The binder covers a patch on a NodS family protein from Sphingomonadaceae where a helix, bearing acidic and nonpolar side chains, lies beside a strand with backbone groups available for hydrogen bonding. The binder is a nanobody (VHH) of 113 residues. Every structure and binding outcome here is a computational prediction, not a measurement.

Target sequence: MRFRCAGGTLTSMLARHCCQLLAADVSETALKRARNRCHALPNVDFATMQFPRQAPSASGFDLVVLSEVAYYWDDADINRAADWLAGLQSNSVILLVHYILETDYPQTGDEAVEKLLSALGDNVRQCRGDRHEKYRLDLWLKN

Starting nanobody: DVQLVESGGGLVQPGGSLRLSCAASESTISTYAMAWYRQGPGEQRELVAVIYSSGSAKYADSVKGRFTISRDNAKNMVYLLMSNLRPEDTAVYYCNRYNQRPWGQGTQVTVSS

Computed backbone of the complex, before any changes:
Amino acid sequence: MRFRCAGGTLTSMLARHCCQLLAADVSETALKRARNRCHALPNVDFATMQFPRQAPSASGFDLVVLSEVAYYWDDADINRAADWLAGLQSNSVILLVHYILETDYPQTGDEAVEKLLSALGDNVRQCRGDRHEKYRLDLWLKN
Amino acid sequence: DVQLVESGGGLVQPGGSLRLSCAASESTISTYAMAWYRQGPGEQRELVAVIYSSGSAKYADSVKGRFTISRDNAKNMVYLLMSNLRPEDTAVYYCNRYNQRPWGQGTQVTVSS
């Protein structure tokens, strides 16, 4: 499962490593661009979705990608996202990729990811992380 | 896996200070949220402080204003500076990645007259 499609570059890269990929975004424009980039990839489906207020059943996924979404969330949405992620099967992979410099939103990428990790508590373990000048990558495993 | 060794515990009088150290080997810890936990006699293990990769920190209410968690990424270290220690701070203190098991041996802190 991938949230926030942008231009579909990450979606196309992920599709090579999945049997089936669902890419979701609130932006029809972003979905249109992602569909165009991924048009030759038969294992990719797209859906309009405002995660975490809208979400499919978690039981169908073993990889979830949260790219450039968490700093839009208020505290209630962080808790909704944590509750949804807690429903994943054991050893499901959660990949987070977020911009960490200044934003127009109430939360930075760091604050949102940190709140999500805190809200998940013992439901996840930290597997890998990378921090770059402009973004962070976090890889968690569902317990 | 990251190997973590706690040190710096000891016997201290009430009102005293100690600095605990957590040394990581083999793998860098700079990208992880790291935490200190403690377990007092007959008590359940409790979270004391968290330091996130960004450098921000959170504390249990019982230690706010007295304890400071910090990290030195160049030395691959996490610290817990404990000030104004009280007898109820007596515990074995453990360091790990936040929400990670299993726990190491820990370091004993005893606050007694």
């Amino acid at each position: 499962m991938r949230f926030r499609c942008a231009g579909g570059t990450l979606t196309s890269m992920l599709a090579r490593h999945c049997c089936q990929l669902l890419a979701a975004d609130v932006s029809e424009t972003a979905l249109k661009r992602a569909r165009n980039r991924c048009h030759a990839l038969p294992n990719v489906d797209f859906a309009t979705m405002q995660f975490p207020r809208q979400a499919p059943s978690a039981s169908g996924f073993d990889l979830v990608v949260l790219s450039e979404v968490a700093y839009y969330w208020d505290d209630a949405d962080i808790n909704r996202a944590a509750d949804w992620l807690a429903g994943l099967q054991s050893n499901s992979v959660i990949l987070l990729v977020h911009y960490i410099l200044e934003t127009d939103y109430p939360q930075t990428g760091d604050e949102a990811v940190e709140k999500l990790l805190s809200a998940l508590g013992d439901n996840v373990r930290q597997c890998r992380g990378d921090r770059h000048e402009k973004y962070r990558l976090d890889l968690w495993l569902k317990n | 896996d990251v190997q973590l060794v706690e040190s710096g515990g000891g016997l201290v009088q009430p009102g005293g200070s100690l600095r605990l150290s957590c040394a990581a080997s083999e793998s860098t810890i700079s990208t992880y949220a790291m935490a200190w936990y403690r377990q007092g006699p007959g008590e359940q293990r409790e979270l004391v402080a968290v330091i996130y990769s960004s450098g921000s920190a959170k504390y249990a209410d019982s230690v706010k204003g007295r304890f400071t968690i910090s990290r030195d990424n160049a030395k691959n270290m996490v610290y817990l500076l404990m000030s104004n220690l009280r007898p109820e701070d007596t515990a074995v203190y453990y360091c790990n990645r936040y929400n990670q098991r299993p726990w190491g041996q820990g370091t004993q802190v005893t606050v007694s007259s």

Residues are numbered sequentially along each chain, without an antibody numbering scheme. In the starting model, the nanobody's CDR1 follows the target strand from Gln126 to Gly129. CDR2 faces the target's helical Asp110 and Glu114 and reaches Arg136. CDR3 spans the target's Leu117 and Ser118 in the helix, Gly121 in the following loop, and Gln126.

All substitutions are in the nanobody. Each variant is made from, and compared with, the incumbent, meaning the best design so far.

## Variant 1: position 52

Q: Tyr52 in CDR2 rests against the target's Glu114. What does Tyr52Arg do to the predicted strength of the complex?

A: It weakens it greatly, and the model finds no reliable binding arrangement. Arginine might seem a natural partner for glutamate, but a flexible, charged chain is probably a poor replacement for the ring's flat surface. The starting design remains the incumbent.

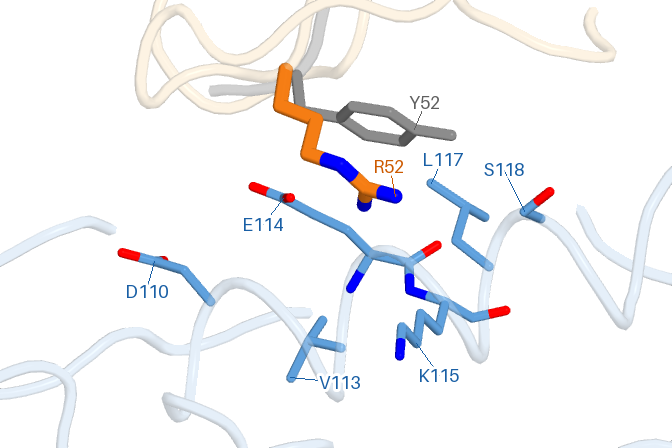
Tyr52Arg laid onto the earlier pose near target Glu114, Leu117 and Ser118, with the old side chain gray, the new one orange and target residues blue. These views use one predicted model apiece and draw its polar contacts as dashes; the text goes by what most predictions agree on, which may be fewer bonds.

## Variant 2: position 31

Q: Thr31 in CDR1 touches the target's Gly129 and hydrogen-bonds to its backbone. Predict the consequence of Thr31Ser for target engagement.

A: Probably stronger engagement, and Ser31 is carried forward. Serine keeps the same contacts, so they do not explain the gain. Threonine's extra methyl group appears unnecessary here.

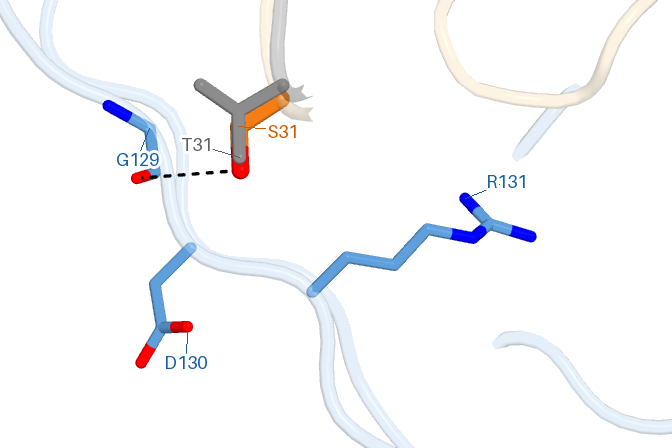
Thr31Ser beside target Gly129, Asp130 and Arg131.

## Variant 3: position 54

Q: Ser54 in CDR2 sits against the target's Asp110 and hydrogen-bonds to Glu114. With Ser54Arg, is binding tightened or loosened?

A: Greatly loosened, by the look of the prediction, which gives no convincing placement for the nanobody. The substitution is dropped. Despite the acidic partners, arginine may be too long for this spot, and the target's nearby Arg131 and Arg136 could repel it.

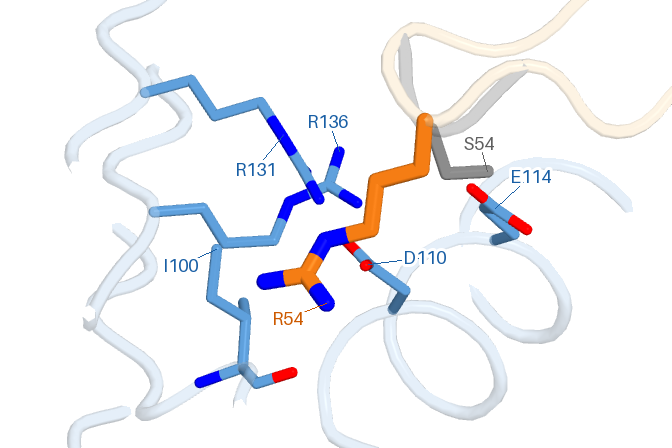
Ser54Arg laid onto the earlier pose, with target Asp110, Glu114, Arg131 and Arg136.

## Variant 4: position 33

Q: Ala33 in CDR1 hydrogen-bonds through its backbone to the target's Gln126. Is Ala33Ile expected to be affinity-enhancing or affinity-reducing?

A: Expected to be reducing, so alanine stays. The nanobody binds in a different pose, with Ile33 against the target's Glu114, Lys115 and Ser118 and its backbone bonded to Ser118. The larger side chain probably cannot fit where alanine approaches Gln126.

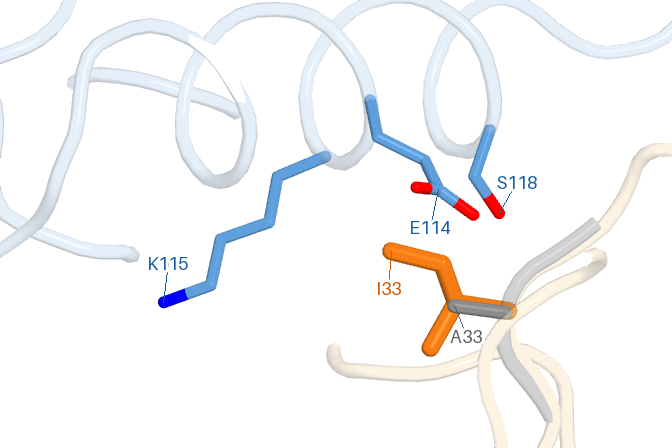
Ala33Ile, with the old binder laid onto the new pose, near target Glu114, Lys115 and Ser118.

## Variant 5: position 98

Q: Tyr98 in CDR3 lies against the target's Leu117 and makes a backbone hydrogen bond to Gln126. Does Tyr98Phe make a better or a worse binder?

A: Neither; predicted binding stays comparable, and the incumbent keeps tyrosine. Phe98 preserves both interactions and also touches the target's Ser118. The ring and backbone seem to do the work, with little help from the hydroxyl.

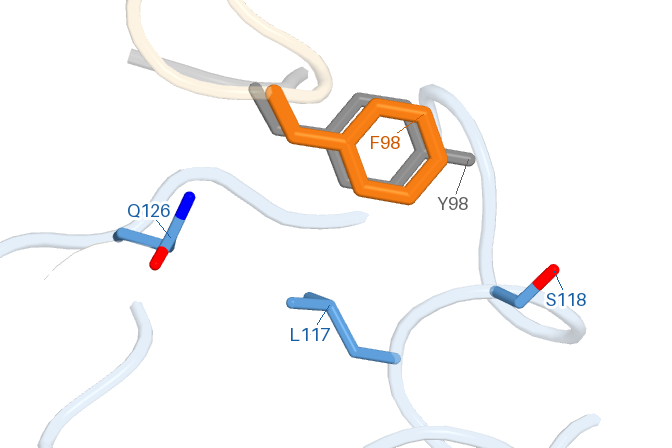
Tyr98Phe with target Leu117, Ser118 and Gln126.

## Variant 6: position 99

Q: Asn99 in CDR3 nestles against the target's Gly121 and hydrogen-bonds to its backbone. Determine whether binding rises after Asn99Trp.

A: No, predicted binding falls steeply, and the variant is set aside. No well-defined complex emerges. A bulky indole is probably unable to reproduce the small amide's close polar contact with this loop.

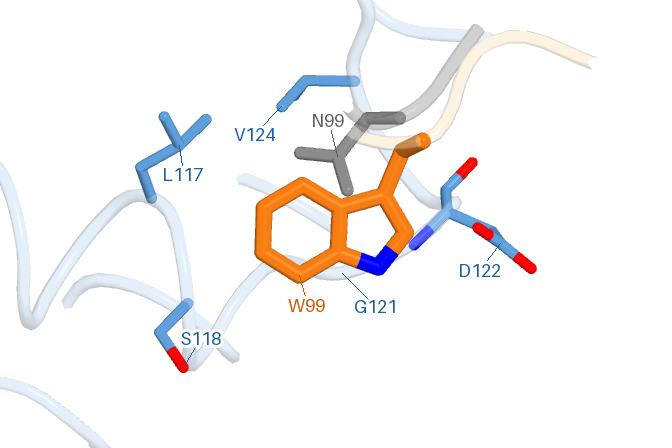
Asn99Trp laid onto the earlier pose, near target Leu117, Gly121, Asp122 and Val124.

## Variant 7: position 52

Q: The incumbent's Tyr52 leans on Glu114 of the target helix. What does Tyr52Leu do to the strength of the complex?

A: It weakens the modelled complex severely, leaving its geometry uncertain, so tyrosine stays. With arginine also faring badly, neither positive charge nor hydrophobicity alone seems enough. The ring's shape may be what suits this surface.

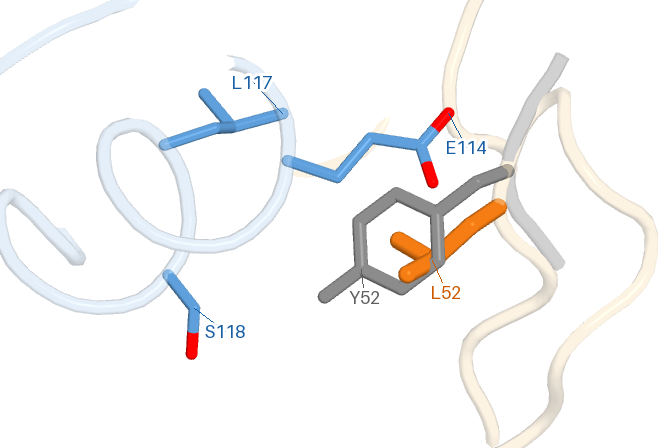
Tyr52Leu beside target Glu114, Leu117 and Ser118.

## Variant 8: position 97

Q: Arg97 in CDR3 hydrogen-bonds to the backbone of the target's Gln126. Predict the consequence of Arg97Gly for engagement.

A: Probably far weaker engagement, and the incumbent stands. The prediction cannot place the nanobody with confidence. Glycine has no side chain to reach the strand and may also make the base of CDR3 too flexible.

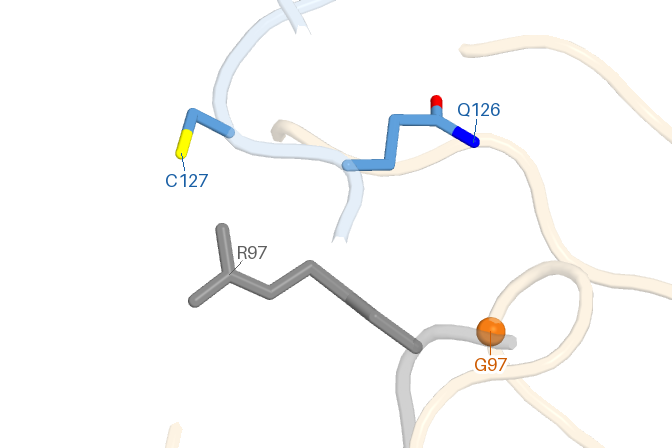
Arg97Gly near target Gln126 and Cys127.

## Variant 9: position 54

Q: Ser54 contacts the target's Asp110 and offers a hydrogen bond to Glu114. With Ser54His, is binding tightened or loosened?

A: Loosened, going by the model, so serine is retained. His54 touches both acidic residues and still bonds to Glu114, while the nanobody's Gln100 gains a hydrogen bond to the target's Gln126 backbone. These contacts do not account for the decline, though together with the arginine result it suggests a preference for a small residue.

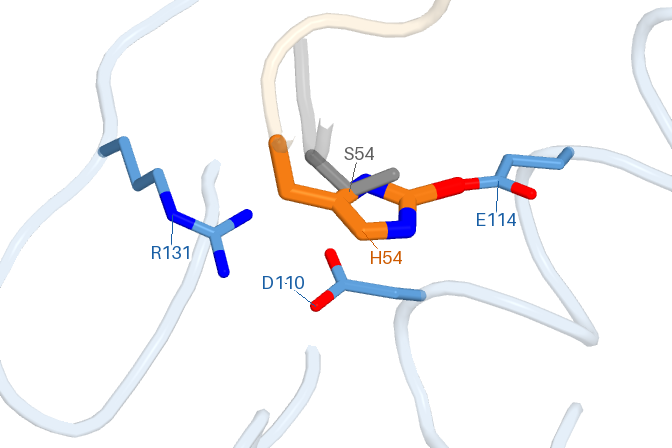
Ser54His among target Asp110, Glu114 and Arg131.

## Variant 10: position 32

Q: Tyr32 in CDR1 lies across the target's Gln126 and Arg128 and hydrogen-bonds to the Cys127 backbone. Is Tyr32Phe expected to be affinity-enhancing or affinity-reducing?

A: Expected to be enhancing, and Phe32 joins Ser31 in the incumbent. The hydrogen bond disappears, but the ring now rests on Cys127 as well as Gln126 and Arg128. Close packing along the strand may be worth more than a hydroxyl that must shed water to make its bond.

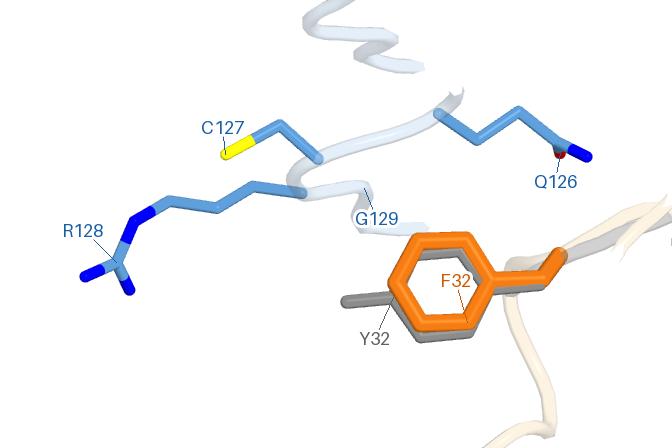
Tyr32Phe along target Gln126, Cys127, Arg128 and Gly129.

## Variant 11: position 52

Q: The side chain of Tyr52 covers part of the target's Glu114. Would you judge Tyr52Gly to give a better or a worse binder?

A: A worse binder in the prediction, and it is not kept. Gly52 only grazes Glu114. The backbones of the nanobody's Ser53 and Ser54 gain hydrogen bonds to that glutamate, but Ser56 loses its bond to it and Tyr98 loses contact with the target's Ser118. Glycine may let the loop adjust and partly compensate, which could explain a milder loss than with arginine or leucine.

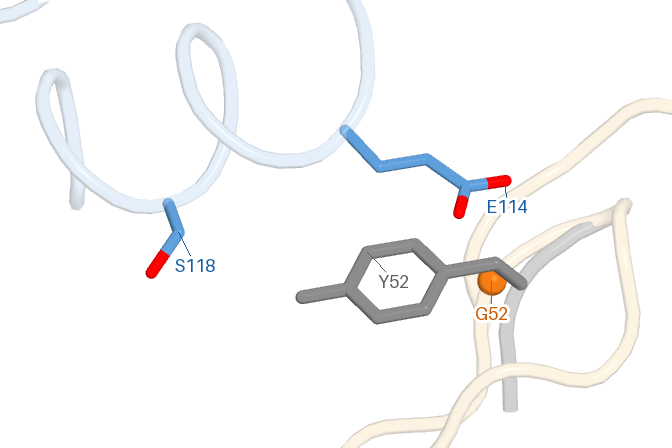
Tyr52Gly with target Glu114 and Ser118.

## Variant 12: position 52

Q: Tyr52 still meets the target's Glu114, now in a nanobody carrying Phe32. Determine whether binding rises after Tyr52Leu in this background.

A: No, predicted binding again falls sharply, with no dependable pose, and tyrosine remains. The change in CDR1 does not appear to make a branched aliphatic side chain any more suitable here.

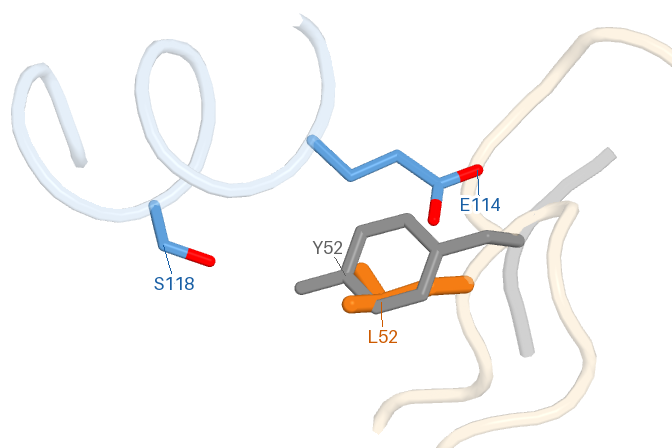
Tyr52Leu near target Glu114 and Ser118.

## Variant 13: position 97

Q: Arg97 keeps its hydrogen bond to the target's Gln126 backbone in the Phe32 incumbent. What does Arg97Gly do to the strength of this complex?

A: It greatly weakens the predicted complex and is discarded. The binding arrangement is again unresolved, suggesting that Phe32 cannot make up for a missing side chain at position 97.

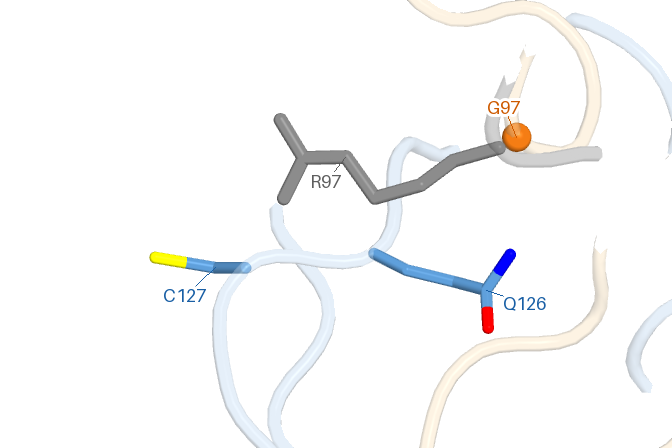
Arg97Gly laid onto the earlier pose, beside target Gln126 and Cys127.

## Variant 14: position 99

Q: Asn99 touches the target loop at Gly121 and bonds to its backbone. Predict the consequence of Asn99Leu for engagement.

A: Probably much weaker engagement, with no trustworthy model of the complex, so asparagine stays. Leucine is close to asparagine in size, but its side chain cannot hydrogen-bond. Taken with tryptophan, this points to a need for both compactness and polarity.

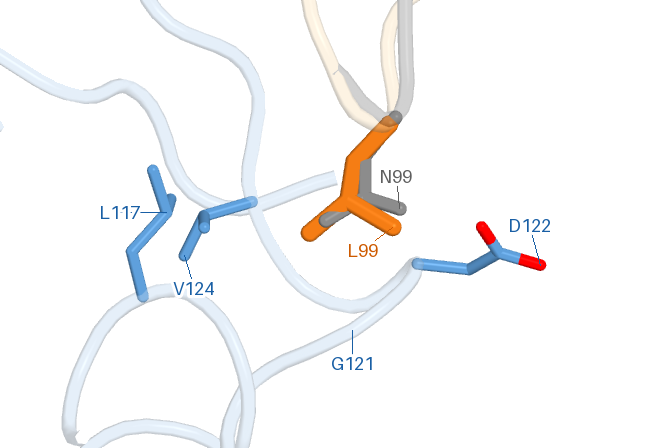
Asn99Leu laid onto the earlier pose, near target Leu117, Gly121, Asp122 and Val124.

## Variant 15: position 33

Q: The backbone of Ala33 is hydrogen-bonded to the target's Gln126. With Ala33Leu, is binding tightened or loosened?

A: Loosened a great deal, according to the prediction, and alanine is kept. The nanobody finds no credible docking position. As with isoleucine, added bulk probably prevents the close approach that the backbone bond requires.

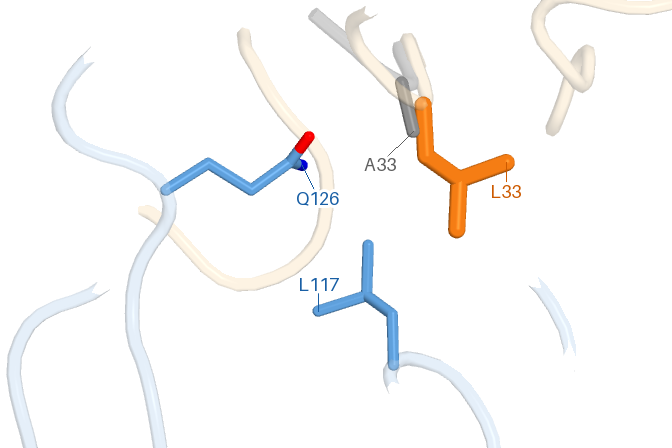
Ala33Leu near target Leu117 and Gln126.

## Variant 16: position 97

Q: Arg97 reaches the target strand through its hydrogen bond to the Gln126 backbone. Is Arg97Gln expected to be affinity-enhancing or affinity-reducing?

A: Expected to be neither, so the incumbent retains arginine. Gln97 bonds to the same backbone. Set against glycine, this suggests that the position needs a polar side chain with enough reach, while positive charge is optional.

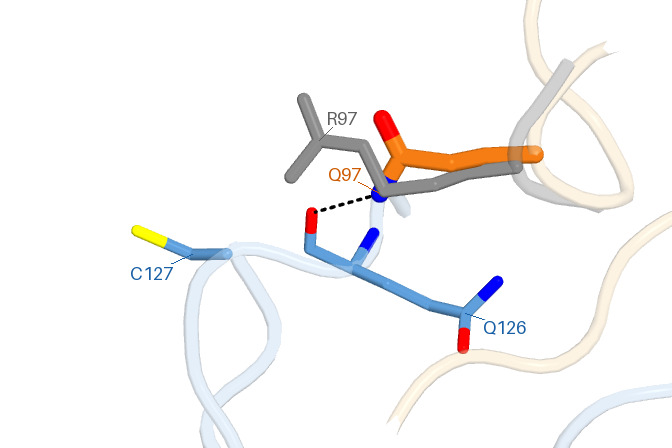
Arg97Gln beside target Gln126 and Cys127.

## Variant 17: position 100

Q: Gln100 in CDR3 only brushes the target's Arg125 and Gln126. Can you assess whether Gln100Asn makes a better or a worse binder?

A: A better binder, as computed, and Asn100 is carried forward. It settles against Arg125 and hydrogen-bonds to the Gln126 backbone, although the nanobody's Ser56 loses its bond to the target's Glu114. Being one methylene shorter probably puts the amide in better register with the strand.

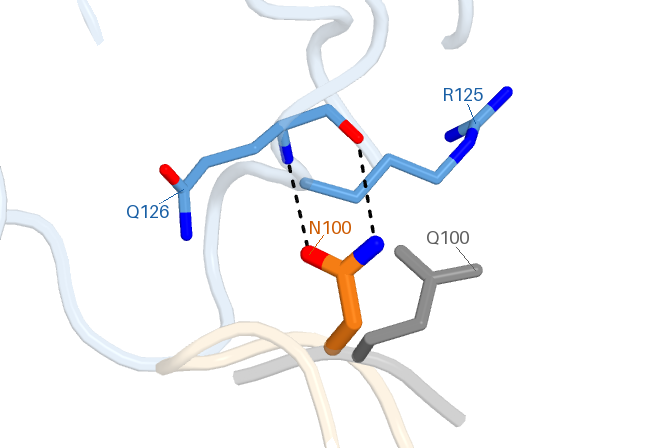
Gln100Asn with target Arg125 and Gln126.

## What this target wants

The best design overall is Thr31Ser + Tyr32Phe + Gln100Asn. It is predicted to bind far better than the starting nanobody, with moderate confidence in the modelled interface.

Final nanobody: DVQLVESGGGLVQPGGSLRLSCAASESTISSFAMAWYRQGPGEQRELVAVIYSSGSAKYADSVKGRFTISRDNAKNMVYLLMSNLRPEDTAVYYCNRYNNRPWGQGTQVTVSS

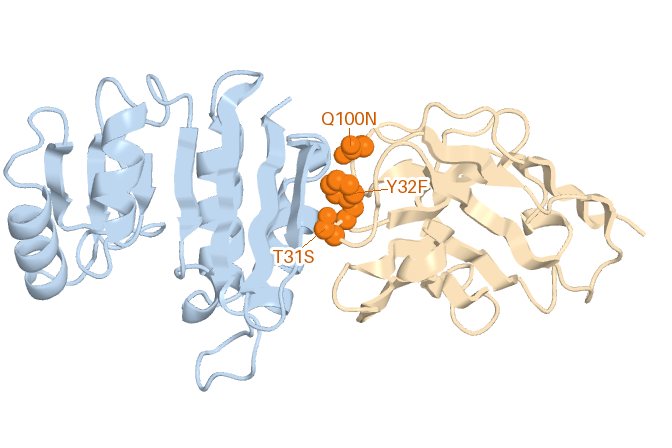
The whole final complex, with the target pale blue, the nanobody pale orange and the side chains that differ from the start as orange spheres.

The predictions favor a close fit to the target strand from Arg125 to Gly129. Its Gln126 is the hub, hydrogen-bonded by the nanobody's Ala33, Arg97, Tyr98 and Asn100. Along this strand, the models prefer serine at 31, phenylalanine at 32, a small residue at 33 and a short amide at 100. Position 97 accepts arginine or glutamine.

Against the target helix, they favor aromatic rings: Tyr52 on Glu114, and tyrosine or phenylalanine at 98 on Leu117. Small polar residues complete the fit. The nanobody's Ser54 meets the target's Asp110 and Glu114, while Asn99 bonds to the backbone at Leu117 and Gly121. Ser53, which was never varied, bonds to the target's Arg131 and Arg136.

The predictions disfavor enlarging positions 33 or 54, replacing the ring at 52, removing the side chain at 97, and putting hydrophobic residues at 99. They also warn against adding arginine to CDR2 simply because the helix is acidic. Here, modelled binding improves through small changes that refine the fit to the strand.